User: The target is an anti-sigma factor antagonist from a Solirubrobacterales bacterium.

Target sequence: MREEAAITVQDNLRVQVQVQDGLILLAVSGELDLASAPMLAEQLQRADEVDADVVLVDLRELDFMDSTGLHLLLKAHKRAQELGRRFVLVKGNKQIERLLSLTGVDEKLVIVDSPEELPSD

Starting minibinder: SEEEEELRRERRYAEEFSRLLSRVAERGDLESLRELVRFIYRRAREKSFVRIILARFLRHVEEEGDREGIFRRVRAYFEAIRDIREFVRQ

Predicted complex (target, then binder):
């Protein structure tokens, strides 16, 4: 990693943003729900400012996510598709995996086990 | 298998939750909200994965200080679930 990105904390959610060579990585920890989703949405808008080719959201340290958090991730995915960007999730814990399985979303998104497994162009 | 049966059961719970949530969003009355809350409390005793998600939803609803805020939060969850379903259907 070339540069330590800013860390934002609000409503039991922490987001660390790193930007490198057309990639924006958002590492999230804590709880992603109705109260905290707007803060992550604000950080995701930085993908537009840096003209990212790949948006990576790292869920490995996220403790909890509900339907409103998932809804935000799907909006980000739709935005990325509209702008020709790849949208990738790093696999979260069992609670998060179960939410994705219950909804069927895990079959529609690109999910990798670690950032190093990011598909190259 | 036992894992597939558990997933099917949890999907049935999620469908019922969505149905009850839709009724609250449509009616905006205390009876529909009470029915939703009763469903959540029943599931909270079942030690299922769904219990954790439902308990957090209820906490958000209970933290709201007035009825308009409560129904606004319920509508936000209903719209999220509806949009997720539309995404998956495509």
């Amino acid at each position: 990693m070339r540069e330590e990105a800013a860390i934002t904390v609000q409503d039991n959610l922490r987001v660390q943003v790193q930007v490198q060579d057309g990639l924006i990585l958002l590492a999230v920890s804590g709880e992603l729900d109705l109260a905290s989703a707007p803060m992550l949405a604000e950080q995701l808008q930085r993908a537009d400012e840096v003209d990212a080719d790949v948006v990576l959201v790292d869920l490995r340290e996220l403790d909890f996510m509900d339907s409103t958090g998932l809804h935000l991730l799907l909006k980000a995915h739709k935005r990325a598709q509209e702008l020709g960007r790849r949208f990738v999730l790093v696999k979260g814990n069992k609670q998060i995996e179960r939410l994705l399985s219950l909804t069927g979303v895990d079959e529609k998104l690109v999910i990798v086990d670690s950032p190093e497994e990011l598909p190259s162009d | 298998s036992e894992e597939e049966e558990e997933l099917r059961r949890e999907r049935r719970y999620a469908e019922e939750f969505s149905r009850l949530l839709s009724r609250v969003a449509e009616r905006g009355d205390l009876e529909s909200l009470r029915e939703l809350v009763r469903f959540i409390y029943r599931r909270a005793r079942e030690k299922s994965f769904v219990r954790i998600i439902l308990a957090r939803f209820l906490r958000h609803v209970e933290e709201e200080g007035d009825r308009e805020g409560i129904f606004r939060r319920v509508r936000a969850y209903f719209e999220a679930i509806r949009d997720i379903r539309e995404f998956v259907r495509q």

How does this design sit on the target?

Reply: Three of its helices make contact. Helix 4 lays Ile84 and Phe87 on a largely hydrophobic patch around target Leu74, while its Tyr77 hydrogen-bonds to target Asp66. Helix 3 covers target Phe64 and reaches the target's acidic Glu31 and Asp33. Helix 1 meets target Arg98, Ser101 and Leu102. Structures and outcomes alike are computed here, not measured in an assay.

User: Does mutating binder Ile84 to Glu give the target a stronger partner?

Reply: No, a far weaker one is predicted. Ile84 nestles among target Ser67, Leu70, His71, Leu74 and Thr103, and with Glu the binder has no reliable placement. Burying a charge among those leucines is probably too costly. The starting design remains the running best.

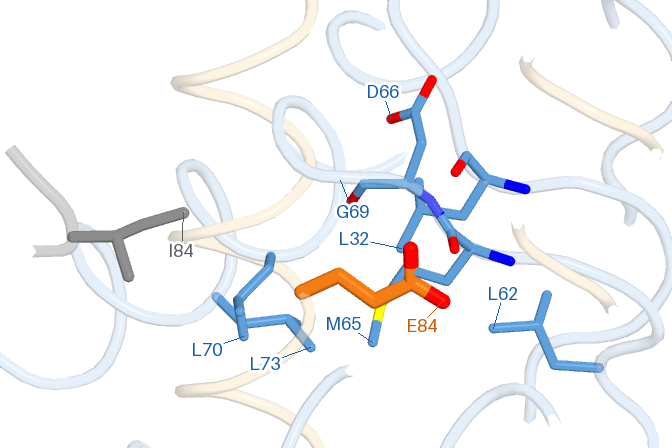
Ile84 to Glu, overlaid on the earlier pose near target Met65, Leu70 and Leu73, with the old side chain gray, the new orange and target residues blue. These views use one predicted model apiece and draw its polar contacts as dashes; the text goes by what most predictions agree on, which may be fewer bonds.

User: Are Glu10 to Asp, Ile53 to Tyr and Ile81 to Val together favourable for binding?

Reply: Yes, they are predicted to be favourable, and all three carry forward. Where Ile53 only grazes the surface, Tyr53 lies against target Phe64, Asp66, Gln95 and Leu99 and hydrogen-bonds to that glutamine. Asp10 keeps the salt bridge to target Arg98, and position 81 stays peripheral. The tyrosine is the likeliest contributor, though this variant does not isolate it.

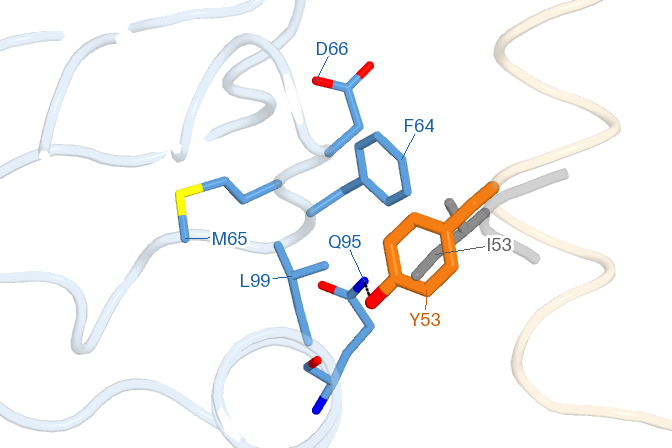
Ile53 to Tyr beside target Phe64, Asp66, Gln95 and Leu99.

User: With Asp10 to Glu, Phe49 to Val and Val50 to Gln, is binding tighter or looser than in the running best?

Reply: Much looser, as modelled. Val49 keeps the phenylalanine's contact with target Arg98 but loses target Gln95, and binder Leu7 and Arg11 also lose contacts. Positions 10 and 50 interact as before. Removing the ring may unsettle helix 1.

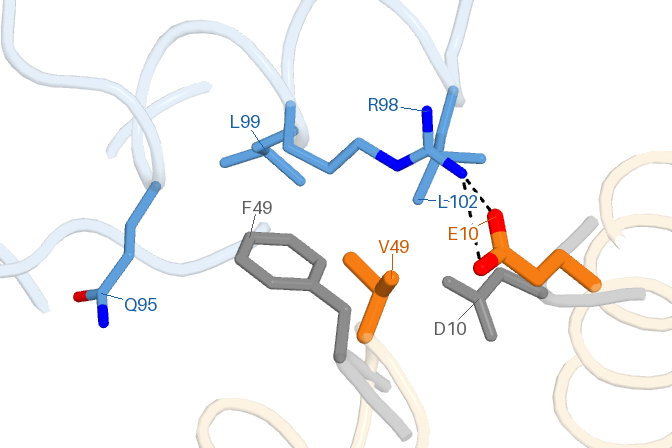
Phe49 to Val and Asp10 to Glu near target Gln95, Arg98 and Leu102.

User: Is the variant with Tyr53 to Gln, Arg56 to Leu and Ala80 to Lys an improvement or a regression?

Reply: A large predicted regression, with no dependable pose. It removes the Tyr53 ring and the charge that pairs Arg56 with target Glu31, and puts a long side chain where Ala80 fits against target Ser67, Thr68 and His71. Any of these could be responsible.

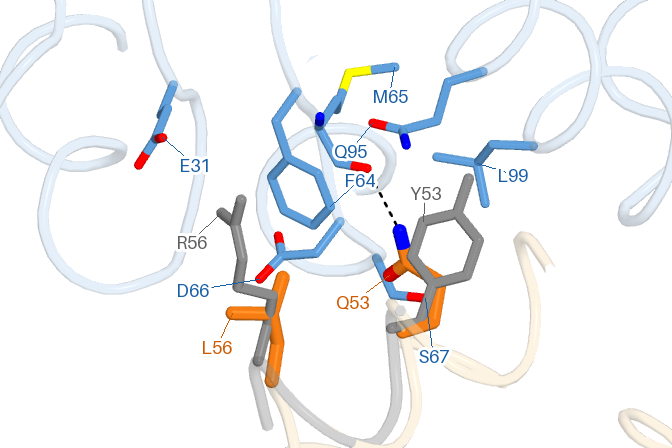
Tyr53 to Gln and Arg56 to Leu near target Glu31, Phe64 and Asp66.

User: Does His60 to Asn make a stronger partner?

Reply: Yes, a stronger one is predicted, and it becomes the running best. Asn60 preserves the hydrogen bond to target Asp33, while binder Arg59 gains salt bridges to target Glu31 and Asp33. The smaller amide may give that arginine room to reach the acids.

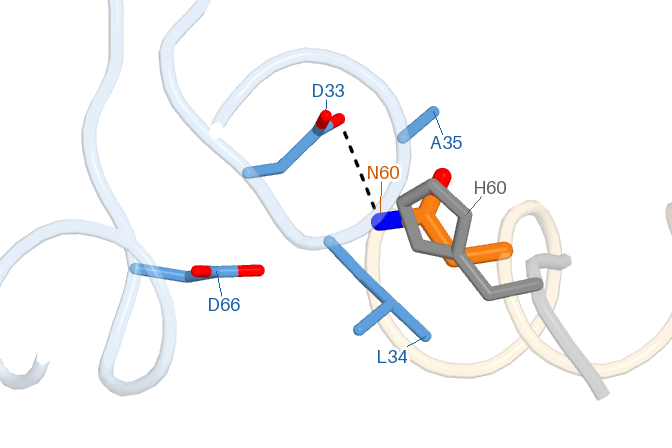
His60 to Asn beside target Asp33 and Leu34.

User: Is Phe49 to Tyr a favourable change?

Reply: It is neutral in the prediction, so Phe49 stays. Tyrosine adds hydrogen bonds to the backbone of target Lys94 and Gln95 but gives up contact with target Leu102. The gains and losses may cancel.

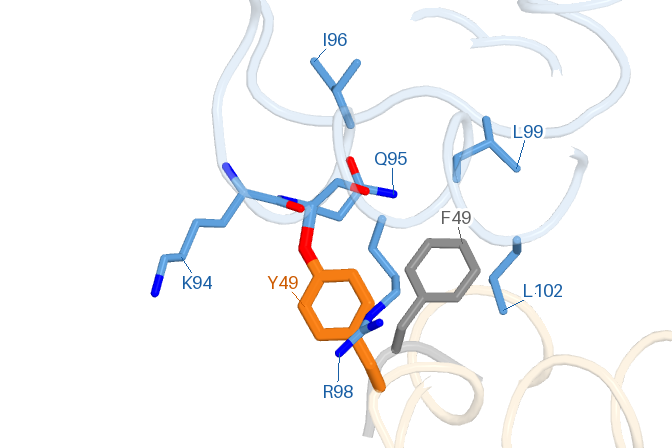
Phe49 to Tyr near target Lys94, Gln95, Arg98 and Leu102.

User: Does the Arg73 to Glu variant bind more tightly or more loosely?

Reply: Far more loosely, by prediction. Either side chain touches target Leu34, but binder Arg59 loses both salt bridges and Ile52 parts from target Phe64. An added negative charge plausibly suits this acidic side of the target poorly.

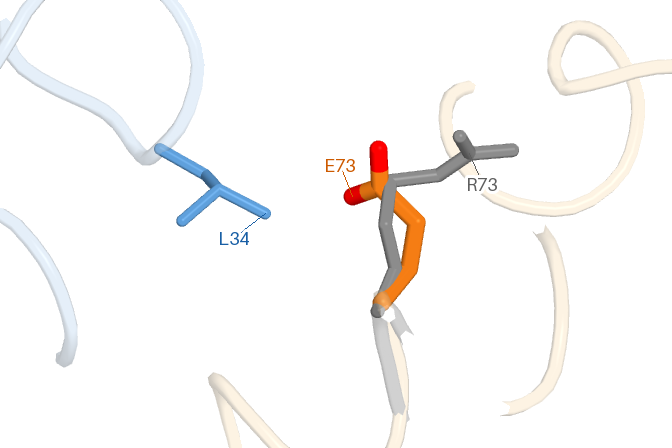
Arg73 to Glu beside target Leu34.

User: Is Ala14 to Phe an improvement or a regression?

Reply: A predicted improvement, and it is kept. Alanine makes no lasting contact, whereas the ring reaches target Leu102 and Thr103, probably filling a gap with nonpolar surface. Binder Leu7 also picks up target Ser101.

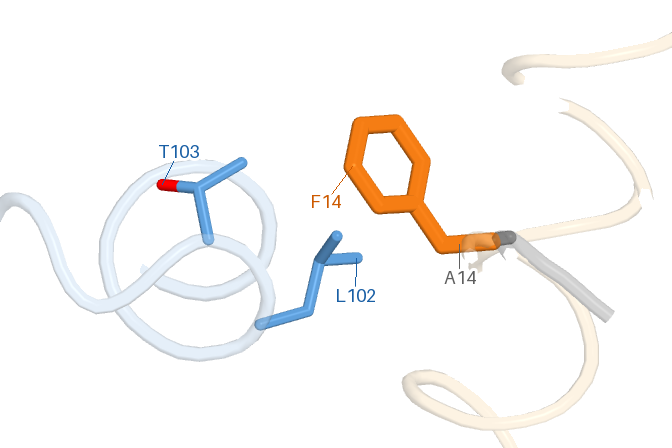
Ala14 to Phe beside target Leu102 and Thr103.

User: Do Asp10 to Glu, Tyr53 to Ile and Ala76 to Ile make a stronger partner?

Reply: No, an equivalent one is expected, and none is kept. Position 53 trades target Asp66, Ser67 and Leu99 for Phe64 alone, while Ile76 settles against target Leu34, possibly compensating. Glu10 still pairs with target Arg98.

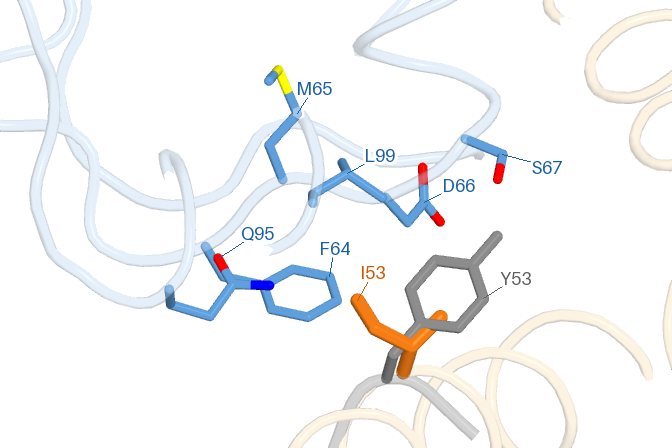
Tyr53 to Ile near target Phe64, Asp66, Ser67 and Leu99.

User: Are Glu6 to Arg, Phe14 to Tyr and Val50 to Trp favourable?

Reply: Yes, favourable as computed, and all three join the running best. Tyr14 retains the ring's packing and adds a hydrogen bond to target Ser67. Binder Tyr53 gains a bond to that serine's backbone and contact with target Phe64, while Phe87 loses target Val105. Positions 6 and 50 only skim the target before and after, so the source of the gain is uncertain.

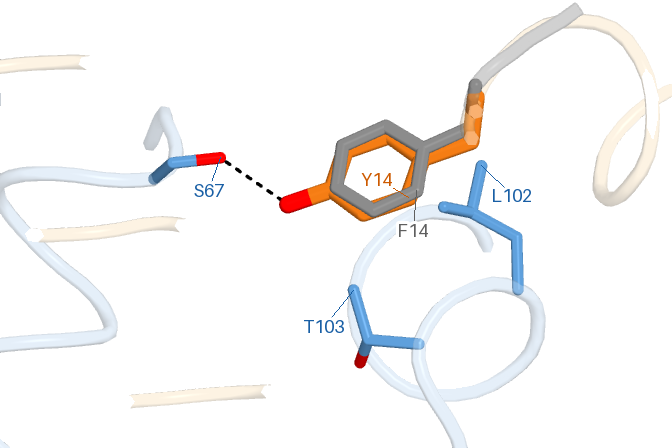
Phe14 to Tyr near target Ser67, Leu102 and Thr103.

User: Does Arg73 to Gln tighten or loosen binding?

Reply: It loosens predicted binding. Contact with target Leu34 persists, but binder Asn60 loses its bond to target Asp33, and Tyr53 leaves target Leu99. With glutamine harmful and glutamate much more so, positive charge appears useful here.

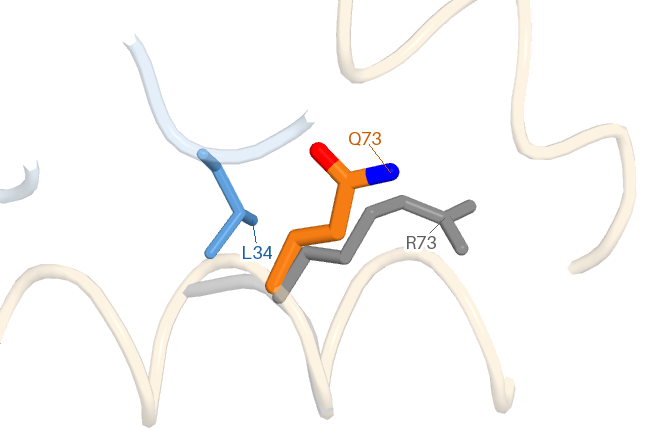
Arg73 to Gln beside target Leu34.

User: Is combining Tyr14 to Phe, Val24 to Ala and Ile52 to Arg an improvement or a regression?

Reply: A predicted regression. Phe14 cannot hydrogen-bond to target Ser67, and position 24 lies off the interface. Arg52 still touches target Phe64 and adds a bond to the backbone of target Asp63, but binder Tyr53 loses its hold on that phenylalanine. The arginine may disturb its neighbour, though the effects cannot be separated.

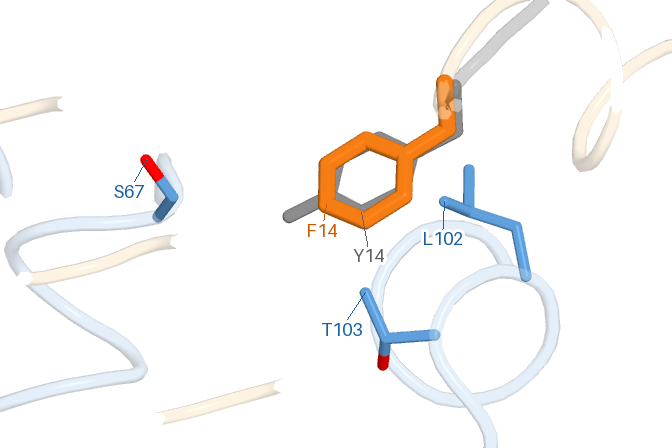
Tyr14 to Phe near target Ser67, Leu102 and Thr103.

User: Do Glu3 to Ala, Leu7 to Val and Arg56 to Met give the target a stronger partner?

Reply: No, a weaker one, as modelled. Met56 touches target Glu31 and Phe64 but cannot form the salt bridge. The shorter Val7 loses target Leu102 and only brushes Ser101, while Ala3 gives up a marginal contact with target Arg98. Lost charge pairing and lost packing may both matter.

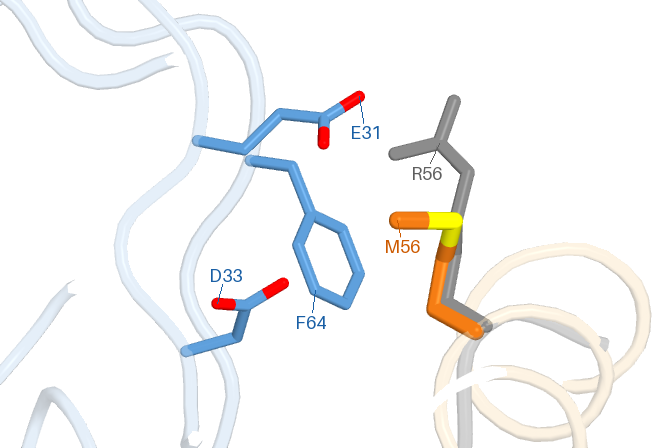
Arg56 to Met near target Glu31, Asp33 and Phe64.

User: Is Tyr53 to Ile favourable on its own?

Reply: No, it is predicted to be strongly unfavourable. Isoleucine keeps only target Phe64, losing target Asp66, Leu99 and the hydrogen bonds to Ser67. This suggests the tyrosine's reach and hydroxyl matter. The neutral variant containing Ile53 differs at several other positions, including Ile76, which may cushion the loss there.

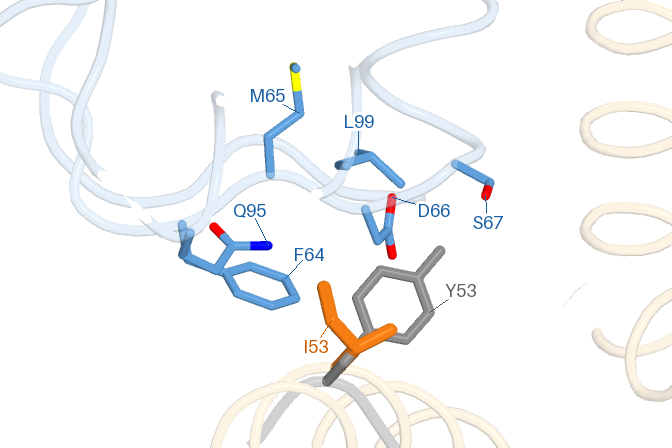
Tyr53 to Ile beside target Phe64, Asp66, Ser67 and Leu99.

User: Does the Lys47 to Asp variant bind more tightly or more loosely?

Reply: Neither; predicted binding is about the same, so Lys47 stays. This loop position goes from no stable contact to a salt bridge with target Arg98, but binder Phe49 and Tyr53 both lose target Leu99, perhaps offsetting it.

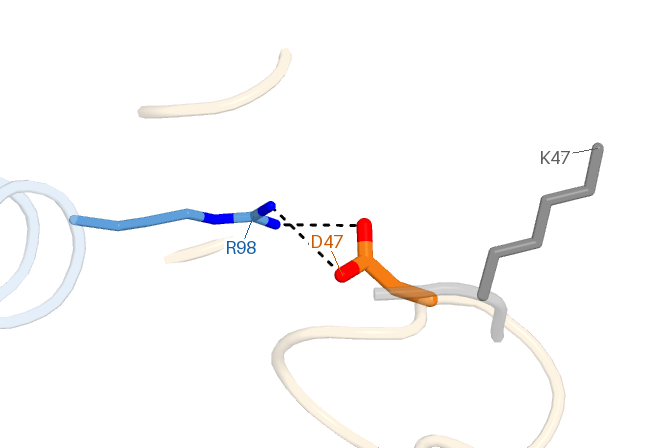
Lys47 to Asp beside target Arg98.

User: Are Tyr14 to His, Arg56 to Met and Tyr77 to Leu an improvement or a regression?

Reply: A large computed regression. His14 keeps only target Leu102, and Met56 loses the pairing with target Glu31. Leu77 hardly reaches the surface, whereas tyrosine rests on target Leu34, Asp66 and Thr68 and hydrogen-bonds to the aspartate. Each contacting helix loses a polar anchor, so the blame may be shared.

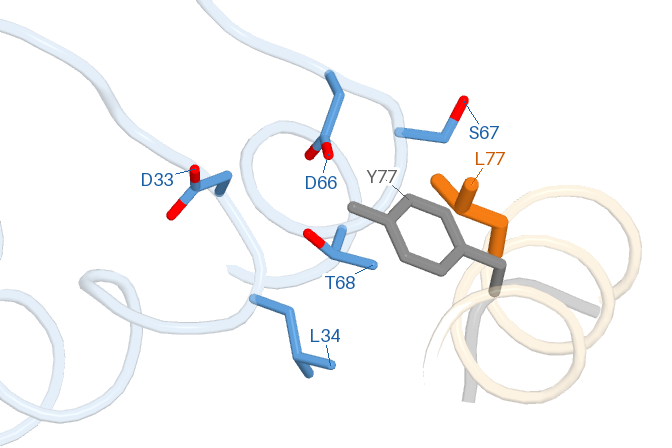
Tyr77 to Leu near target Leu34, Asp66 and Thr68.

User: Does Tyr14 to Phe alone make a stronger partner?

Reply: No, an equivalent one is predicted, and Tyr14 stays. The bond to target Ser67 disappears, while packing against target Leu102 and Thr103 remains. The ring therefore seems to do the work, and the earlier gain and loss involving this swap probably owe more to the accompanying mutations.

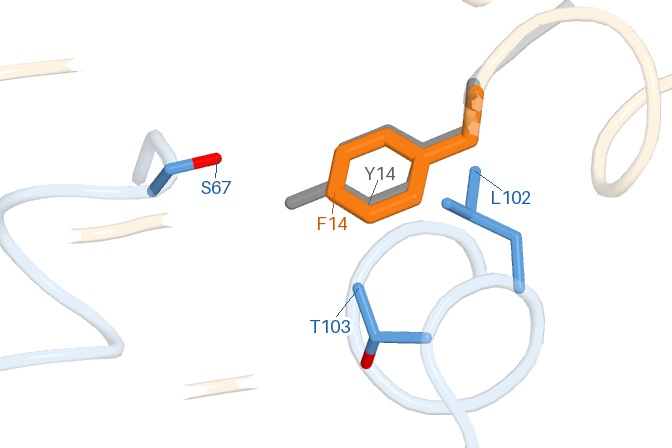
Tyr14 to Phe beside target Ser67, Leu102 and Thr103.

User: Are Tyr14 to Ala, Ser48 to Pro and Arg56 to Gly favourable?

Reply: No, they are modelled as highly unfavourable. Ala14 retains only target Leu102, and Gly56 loses the salt bridge and most contact with target Phe64. Binder Leu7 and Tyr53 lose contacts too. Position 48 stays off the target, although proline there, like glycine within a helix, could disturb the backbone.

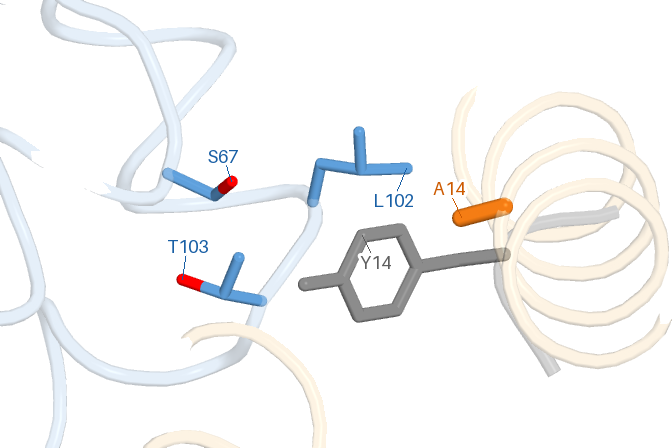
Tyr14 to Ala near target Ser67, Leu102 and Thr103.

User: With Phe49 to Trp, Arg56 to Phe and Asn60 to Thr, is binding tighter or looser?

Reply: Much looser, by prediction. Trp49 holds target Arg98 and Leu102 but loses Gln95 and Leu99. Phe56 still meets target Phe64 without bridging to Glu31, and Thr60 drops the bond to target Asp33. Poorer fit and fewer links to the acids may both contribute.

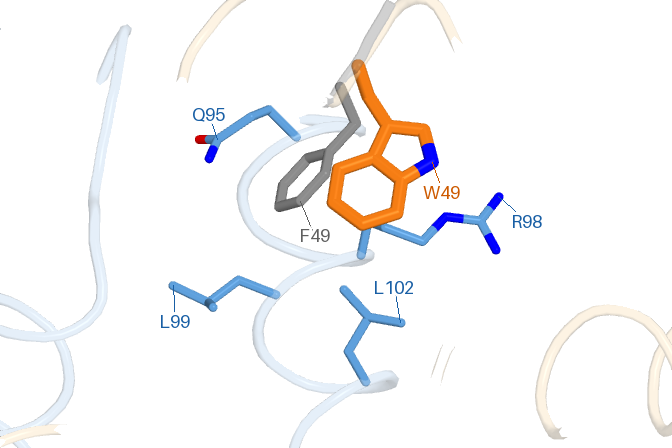
Phe49 to Trp near target Gln95, Arg98, Leu99 and Leu102.

User: Which design is best overall, and what does this target want from a binder?

Reply: The best carries Glu6 to Arg, Glu10 to Asp, Ala14 to Tyr, Val50 to Trp, Ile53 to Tyr, His60 to Asn and Ile81 to Val. It is predicted to bind far better than the start, with a confidently modelled interface.

Its sequence: SEEEERLRRDRRYYEEFSRLLSRVAERGDLESLRELVRFIYRRAREKSFWRIYLARFLRNVEEEGDREGIFRRVRAYFEAVRDIREFVRQ

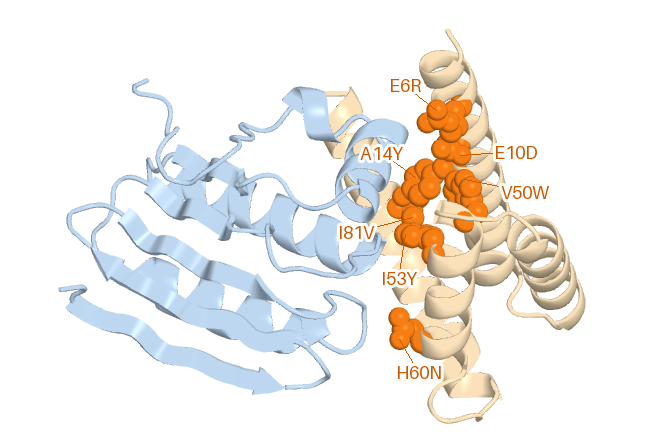
The final complex, with the target pale blue, the binder pale orange and side chains that differ from the start as orange spheres.

The predictions favour hydrophobic packing supported by polar anchors. On helix 4, that means nonpolar Ile84 against target Leu70 and Leu74. Binder Tyr77, Ala80 and Phe87 extend that face, though none is tested alone. Position 14 favours an aromatic ring, Phe or Tyr, over target Leu102 and Thr103, and position 49 accepts either beside target Arg98. Position 53 favours tyrosine, spanning target Phe64, Asp66, Ser67 and Leu99.

Around target Glu31, Asp33 and Leu34, the favoured arrangement is arginine at binder positions 56, 59 and 73, with a compact asparagine at 60. The case for Arg56 rests on combined mutations, and that for Arg59 on contacts alone.

The predictions argue against burying an acid at 84, removing or reversing the positive charge at 73, and shrinking the aromatic anchors. An extra hydrogen bond or salt bridge appears to offer little when existing packing is given up for it.